The target is an Hfq-related RNA-binding protein from an unclassified Synechococcus. The site of interest is a patch of beta strands and adjoining loops, where hydrophobic and charged side chains lie close together.

Target sequence: MTYRFSLADRAVVTDFNTGIPSVRRLQKVIKDRETLEVKLNTGDVFVGQLRWQDPDCLCLADTEGRESLLWRSAIAFIKVRPQS

The binder is a 124-residue nanobody, which starts as: QVQLQESGGGLVQAGESLRLSCAASGGTSSIAFMGWFRQAPGKEREFVASIVVVTGSTYAMDFVKGRFTISRDNSKNTLYLQMNSLKPEDTAVYYCAAKRPGGGIFSPDNVDYWGQGTQVTVSS

This is the structural model for those sequences.
Amino acid sequence: MTYRFSLADRAVVTDFNTGIPSVRRLQKVIKDRETLEVKLNTGDVFVGQLRWQDPDCLCLADTEGRESLLWRSAIAFIKVRPQS
Amino acid sequence: QVQLQESGGGLVQAGESLRLSCAASGGTSSIAFMGWFRQAPGKEREFVASIVVVTGSTYAMDFVKGRFTISRDNSKNTLYLQMNSLKPEDTAVYYCAAKRPGGGIFSPDNVDYWGQGTQVTVSS
């Protein structure tokens, strides 16, 4: 087993989750199972639950569990449920 | 099983205002978008305005921008369309519409639930 799996190396690799505020906020969305509104540059609006993210993509699911991969570069903005 | 019931249509003079309501009932917890479409005689049904239920974000066509305001009362599951400065070209049947979570433009082809429509007639 290679030690490229070390915590120090993985912490550096995962800086996107902690050193990038948008990634950190979306990680909380995933943990809390929040519903997002995502506006694409095409004008399309997607509403669904964020299942996971990677450096280039967000994975959103509809109520049927169908997943759509949305490329970050195609996103104009993301909104979350306002606190009441 | 979502049911939408429009009300508030009628005959008004140009320049006047009208407020449409749409009461939603049934399995409304699955609704992600609500909105208004309209259909004038001899024309295709067209999008007017929508609201994203979870965020309250609104989207409206340019032709009604500044004159129509969409809103929703979460506690009553009621959608509204405030129509100000009405013109004869606004004459149409207005339909309440709802869509479940997912993507795509909120268009007649991807609406999951329709109301029966309410007639709005604007005389000159």

Numbering runs sequentially along each chain, without an antibody scheme, and CDR1 to CDR3 are the nanobody's binding loops. Every structure and outcome here reflects a model's prediction of the interface, not a laboratory measurement.

Problem: What does T55S, in CDR2, do to the starting design?

Solution: It is predicted to be deleterious. Serine keeps the hydroxyl and drops a methyl group, but neither nanobody is placed reliably on the target, so contacts cannot explain the difference.

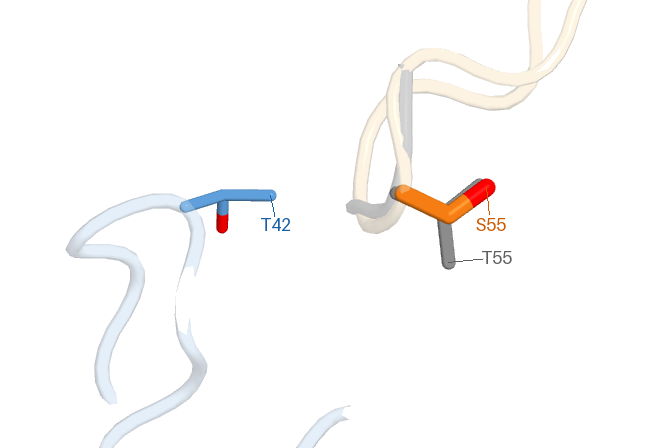
T55S near target T42, with the old binder laid onto the new pose; the old side chain is gray, the new one orange and target residues blue. Here and below, any dashes link polar atoms that lie close in one sampled model; the discussion ignores those that don't recur across predictions.

Problem: How does F33L/V52S/P101H, with an edit in each CDR, compare?

Solution: It underperforms the start in silico. Two hydrophobic side chains shrink and a rigid proline disappears, but the binding geometry stays uncertain and no single edit can be blamed.

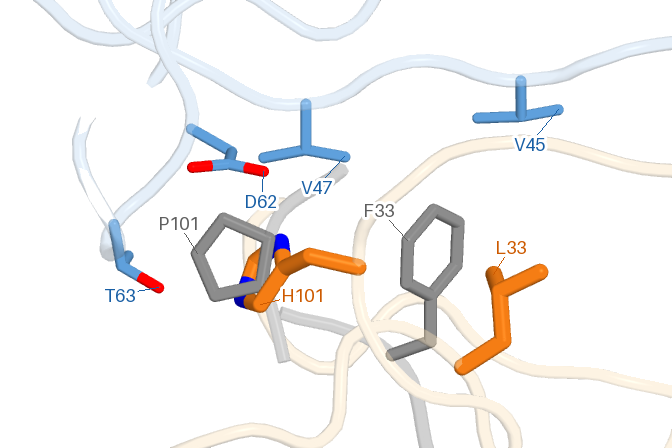
P101H and F33L beside target V45, V47, D62 and T63.

Problem: What about G102T in CDR3?

Solution: Predicted affinity is lower than the start's. Branched threonine may restrict a loop that glycine leaves flexible, though there is no dependable pose to check this against.

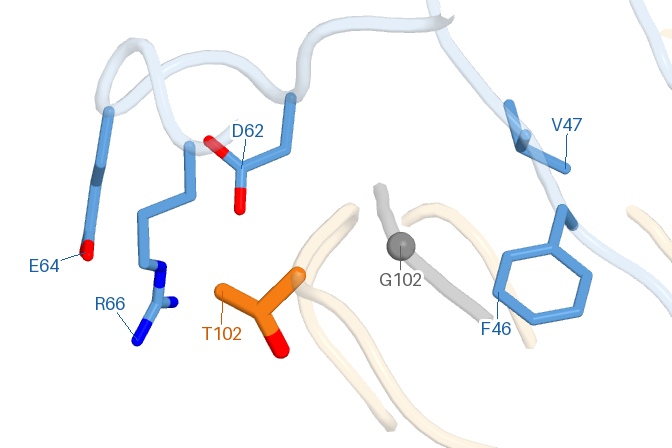
G102T with target F46, V47, D62, E64 and R66.

Problem: And G102L, at the same position?

Solution: This also underperforms the start in silico, again without a settled pose. Since polar and hydrophobic replacements both lose, glycine's small size or backbone freedom may be what matters.

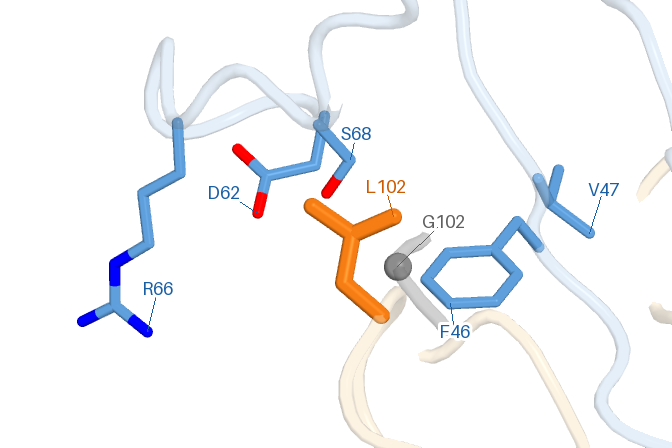
G102L with target F46, V47, D62, R66 and S68.

Problem: What happens when S57E adds a negative charge to CDR2?

Solution: The edit is predicted to be deleterious, so the start remains the current lead. Neither design docks convincingly, leaving it unclear whether glutamate's charge or length is responsible.

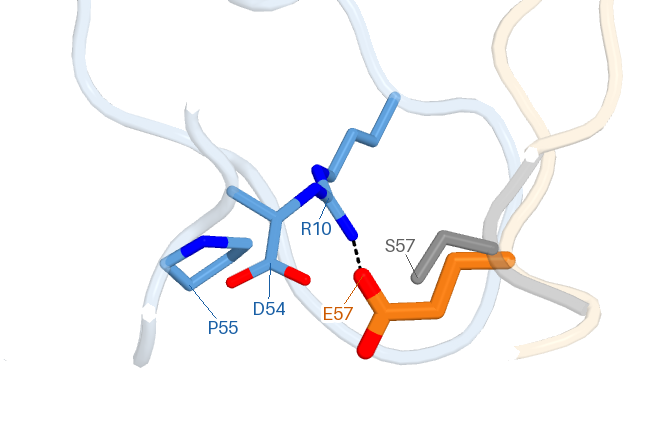
S57E near target R10, D54 and P55, with the old binder laid onto the new pose.

Problem: How does V54I/I105T/P108S, spanning CDR2 and CDR3, fare?

Solution: It is predicted to be neutral and is not carried forward. Contacts do emerge: binder I54 rests against target T35 and L36, and binder T105 hydrogen-bonds to target D44, while binder S108 has no lasting partner.

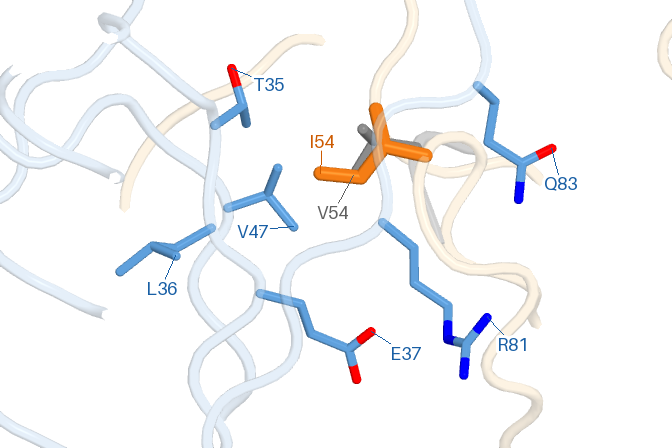
V54I among target T35, L36, E37, V47, R81 and Q83.

Problem: What comes of I31L, which moves a side-chain branch in CDR1?

Solution: It outperforms the start in silico and becomes the current lead. The nanobody now has a defined pose, yet its L31 makes no persistent contact with the target. The benefit may be indirect, perhaps through the shape of CDR1.

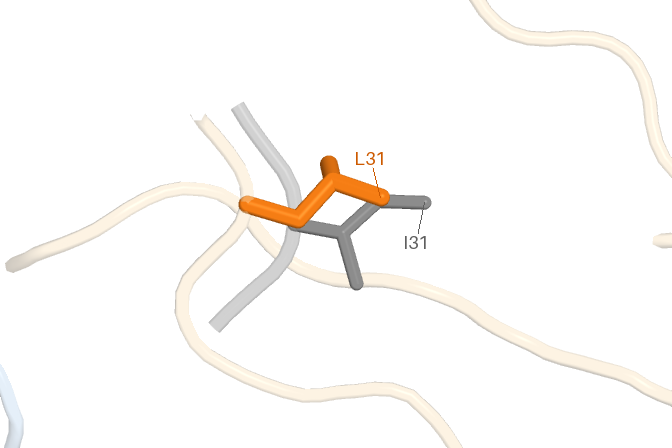
I31L, with no target residue close enough to draw.

Problem: With I31L in place, what does Y59W do in CDR2?

Solution: Predicted affinity is much lower. Binder Y59 hydrogen-bonds to target E37 and lies against E37, K39 and V45; with tryptophan, the pose becomes uncertain. The larger ring lacks tyrosine's hydroxyl and probably cannot reproduce that fit.

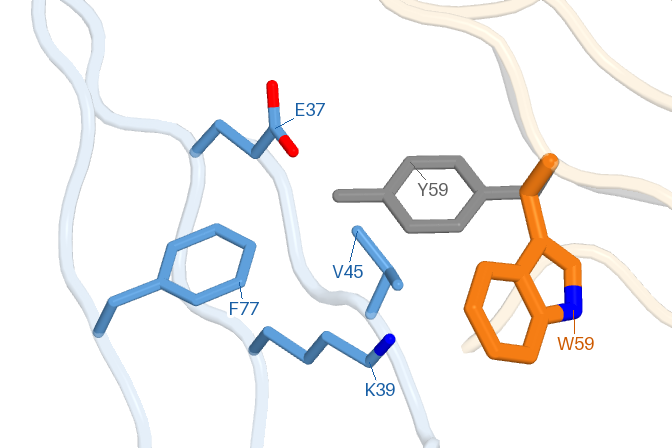
Y59W laid onto the earlier pose, with target E37, K39, V45 and F77.

Problem: What is the effect of V52R/S57I/G104M, across CDR2 and CDR3?

Solution: It is predicted to be strongly deleterious, and no reliable pose remains. In the current lead, binder V52 sits against target E37 and V47, binder S57 hydrogen-bonds to target E37 and K79, and binder G104 grazes target F46. Arginine may crowd the site and isoleucine has no hydroxyl to offer, but the edits cannot be separated.

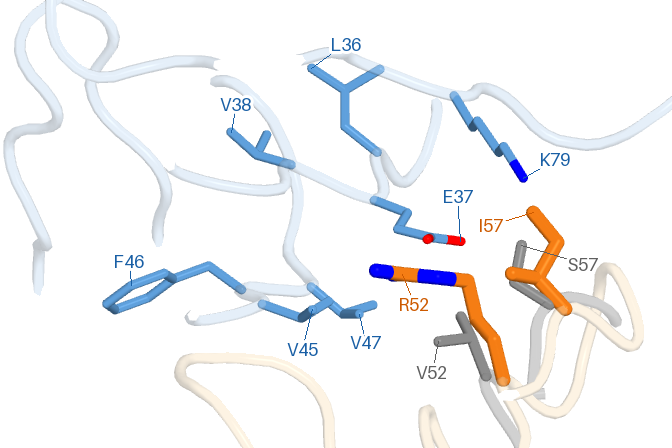
V52R and S57I laid onto the earlier pose, with target residues including E37, V47 and K79.

Problem: How does F33L, in CDR1, behave on its own?

Solution: It underperforms by a wide margin in silico. Binder F33 covers target V45 and V47, and leucine leaves the nanobody's placement in doubt. This hydrophobic pair seems to prefer a broad, flat ring.

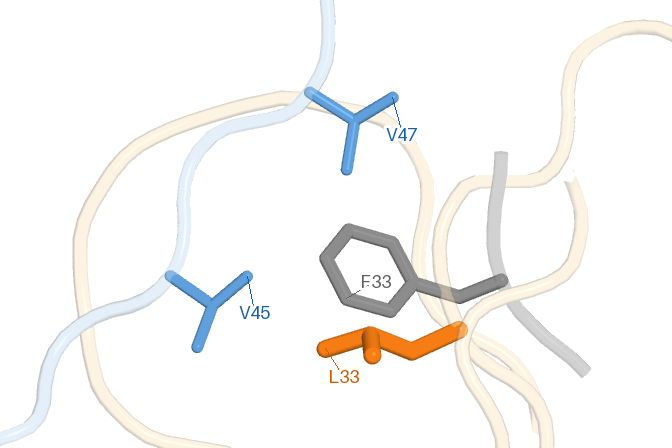
F33L beside target V45 and V47.

Problem: Where does S57G/G104V/I105F land?

Solution: Its predicted affinity is far below the current lead's. Glycine removes the hydroxyl of binder S57, a hydrogen-bond partner of target E37 and K79. The other edits add bulk where binder G104 skims target F46 and binder I105 meets target D44 and F46. Any of these could explain why the pose is no longer defined.

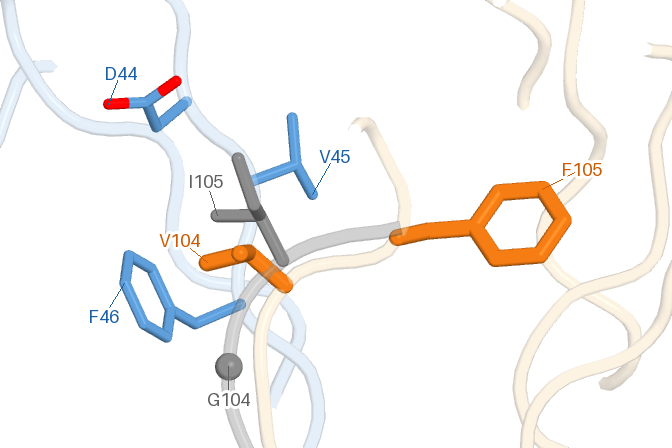
G104V and I105F laid onto the earlier pose, with target D44, V45 and F46.

Problem: What does a positive charge in CDR2, Y59K, bring?

Solution: It is predicted to be deleterious, with an uncertain pose. Lysine could in principle pair with target E37, but it gives up the ring that lies on target V45 and may repel target K39. Alongside the tryptophan result, this suggests that tyrosine's shape and hydroxyl suit this spot together.

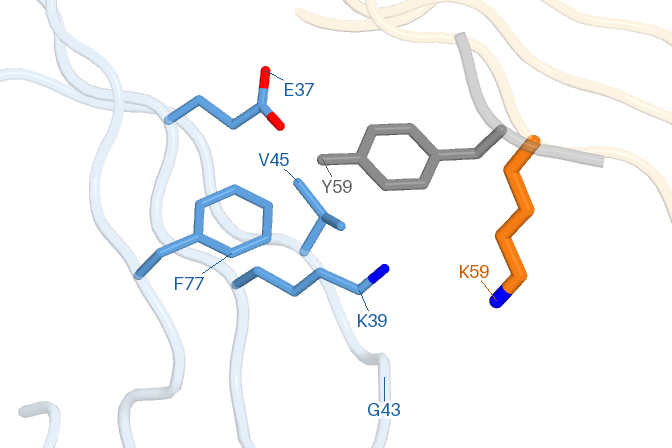
Y59K with target E37, K39, G43, V45 and F77.

Problem: How about T55S/P101F/G102T?

Solution: The design greatly underperforms in silico and cannot be placed with confidence. Beforehand, binder T55 hydrogen-bonds to target E37, binder P101 brushes target V47, G48, D62 and T63, and binder G102 pairs its backbone with target V47. Reshaping CDR3 might disrupt that pairing, though the cause is not isolated.

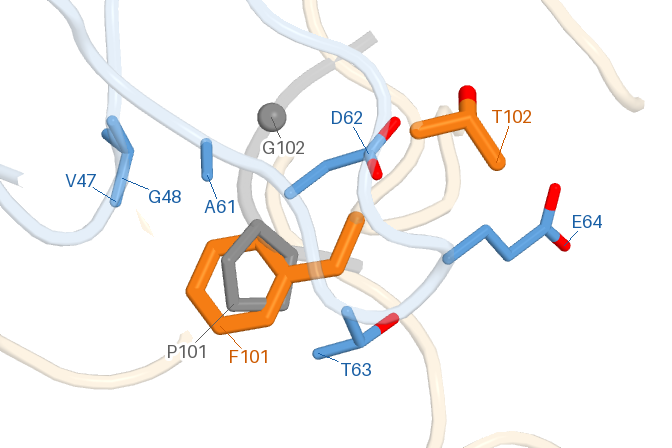
P101F and G102T with target residues including V47, G48, D62 and T63.

Problem: How does V52T, in CDR2, compare with the current lead?

Solution: It is predicted to be strongly deleterious. Binder V52 nestles against target E37 and V47, whereas the threonine variant has no settled pose. The two side chains are nearly the same shape, so the position probably depends on valine's hydrophobic character.

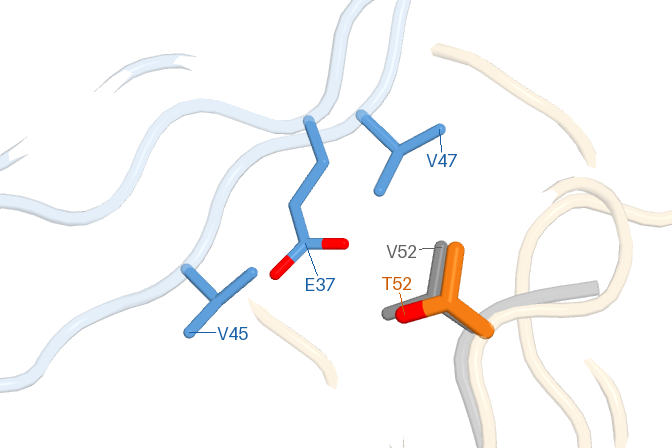
V52T laid onto the earlier pose, with target E37, V45 and V47.

Problem: What does P101F do alone?

Solution: Predicted affinity is sharply lower, and the pose becomes unreliable. Binder P101 touches the target only lightly, so its value may lie in holding CDR3 in shape. Phenylalanine could also be too large here.

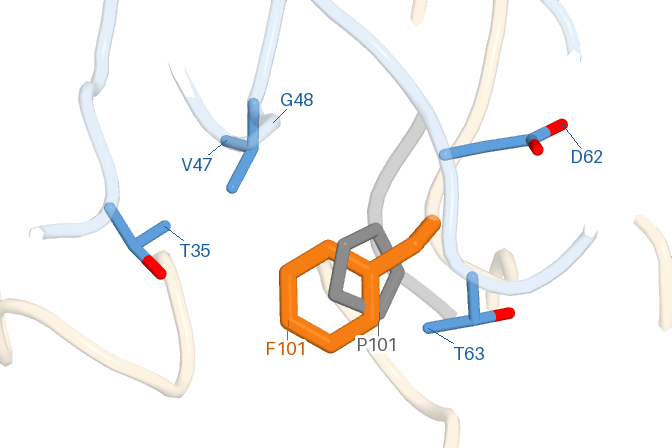
P101F with target T35, V47, G48, D62 and T63.

Problem: What does T55S do alone, now that I31L is present?

Solution: It greatly underperforms the current lead in silico, and the binding geometry becomes unclear. Serine could in principle keep binder T55's hydrogen bond to target E37. Threonine's methyl group may therefore matter, either by orienting the hydroxyl or by filling space.

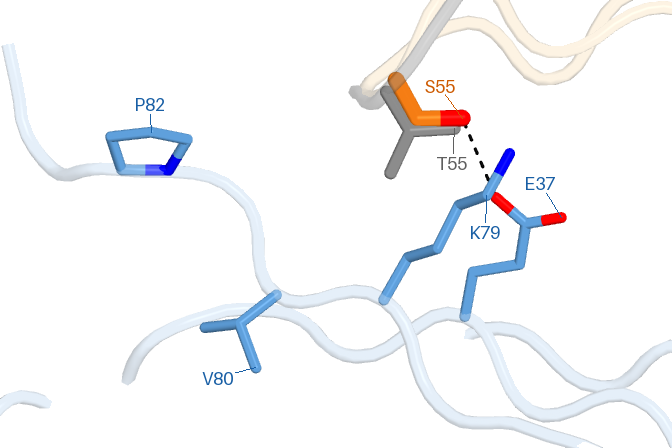
T55S with target E37, K79, V80 and P82.

Problem: What comes of V54I/G103H/G104Y, which enlarges side chains in CDR2 and CDR3?

Solution: It is predicted to be beneficial and becomes the current lead. Binder I54 keeps valine's contact with target T35 but not the one with R81. Where binder G103 only grazes target D62, H103 hydrogen-bonds to target D44 and lies against D44 and F46. Binder Y104 trades glycine's faint contact with target F46 for a backbone hydrogen bond to target V45.

The neighbors adjust too. Binder R100 and F106 gain contacts with target T63 and V45, respectively, while binder V52, Y59 and I105 lose their respective packing against target V47, E37 and F46. A closer fit of CDR3 along the target strand plausibly explains the gain, though no single edit can take the credit.

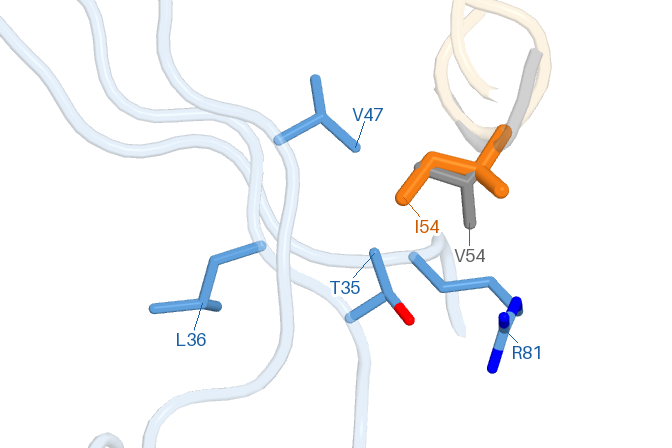
V54I with target T35, L36, V47 and R81.

Problem: On this background, what does I105K do in CDR3?

Solution: Predicted affinity is higher, and the edit joins the current lead. Both isoleucine and lysine rest against target D44, so the contacts alone do not explain the difference. A positive charge probably suits this acidic neighbor better, although no salt bridge appears.

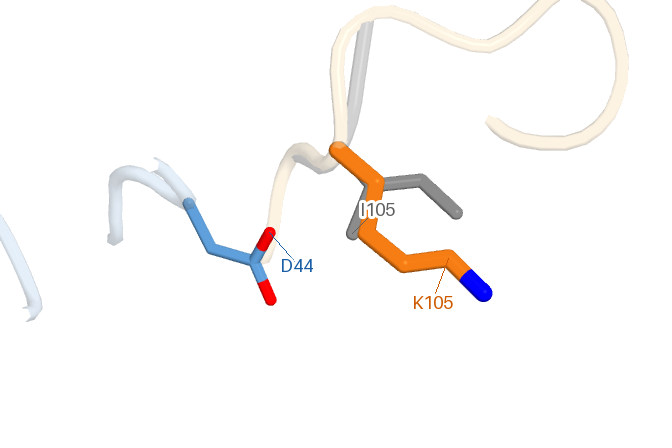
I105K beside target D44.

Problem: What about another lysine next door, Y104K?

Solution: This design underperforms by a wide margin in silico. The backbone hydrogen bond from binder Y104 to target V45 gives way to a glancing contact between K104 and target F46. Binder H103 loses its hydrogen bond to target D44. At target T63, binder R100 loses its packing and binder P101 swaps a backbone hydrogen bond for simple contact. Tyrosine may help hold the whole loop in register.

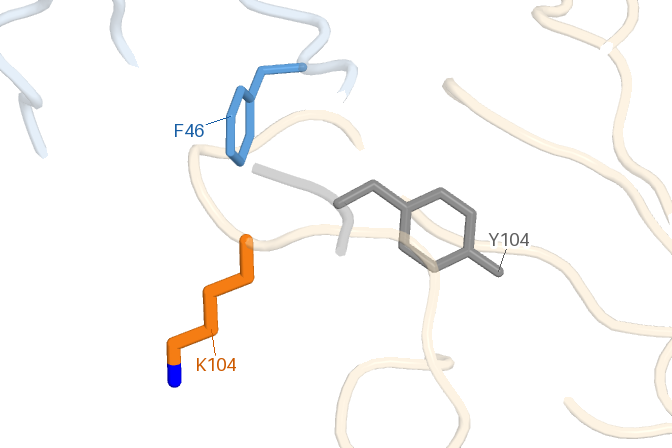
Y104K near target F46, with the old binder laid onto the new pose.

The best design overall is I31L/V54I/G103H/G104Y/I105K, which far outperforms the start in silico and has a confidently predicted interface.

Final sequence: QVQLQESGGGLVQAGESLRLSCAASGGTSSLAFMGWFRQAPGKEREFVASIVVITGSTYAMDFVKGRFTISRDNSKNTLYLQMNSLKPEDTAVYYCAAKRPGHYKFSPDNVDYWGQGTQVTVSS

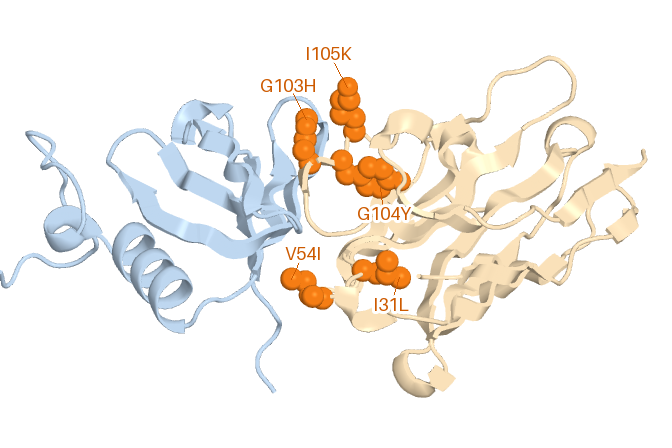
The whole final complex, with the target pale blue, the binder pale orange and the side chains that differ from the start as orange spheres.

The predictions favor a binder that covers target V45 and V47 with hydrophobic groups and surrounds target E37 with hydroxyls. On the nanobody, that means an aromatic ring at F33, a small nonpolar side chain at V52, and hydrogen bonds from T55, S57 and Y59. Leucine is preferred at binder position 31, apparently for indirect reasons.

In CDR3, the favored arrangement pairs the backbones of binder P101, G102 and Y104 with target T63, V47 and V45, respectively. Polar and positive side chains meet the acids nearby: binder H103 and K105 sit at target D44, and binder R100 forms a salt bridge with target E64.

The predictions argue against adding bulk at binder positions 101 and 102, or replacing Y59 or Y104 with lysine. Even conservative-looking edits deserve caution, since F33L, V52T, T55S and Y59W each sharply lower predicted affinity.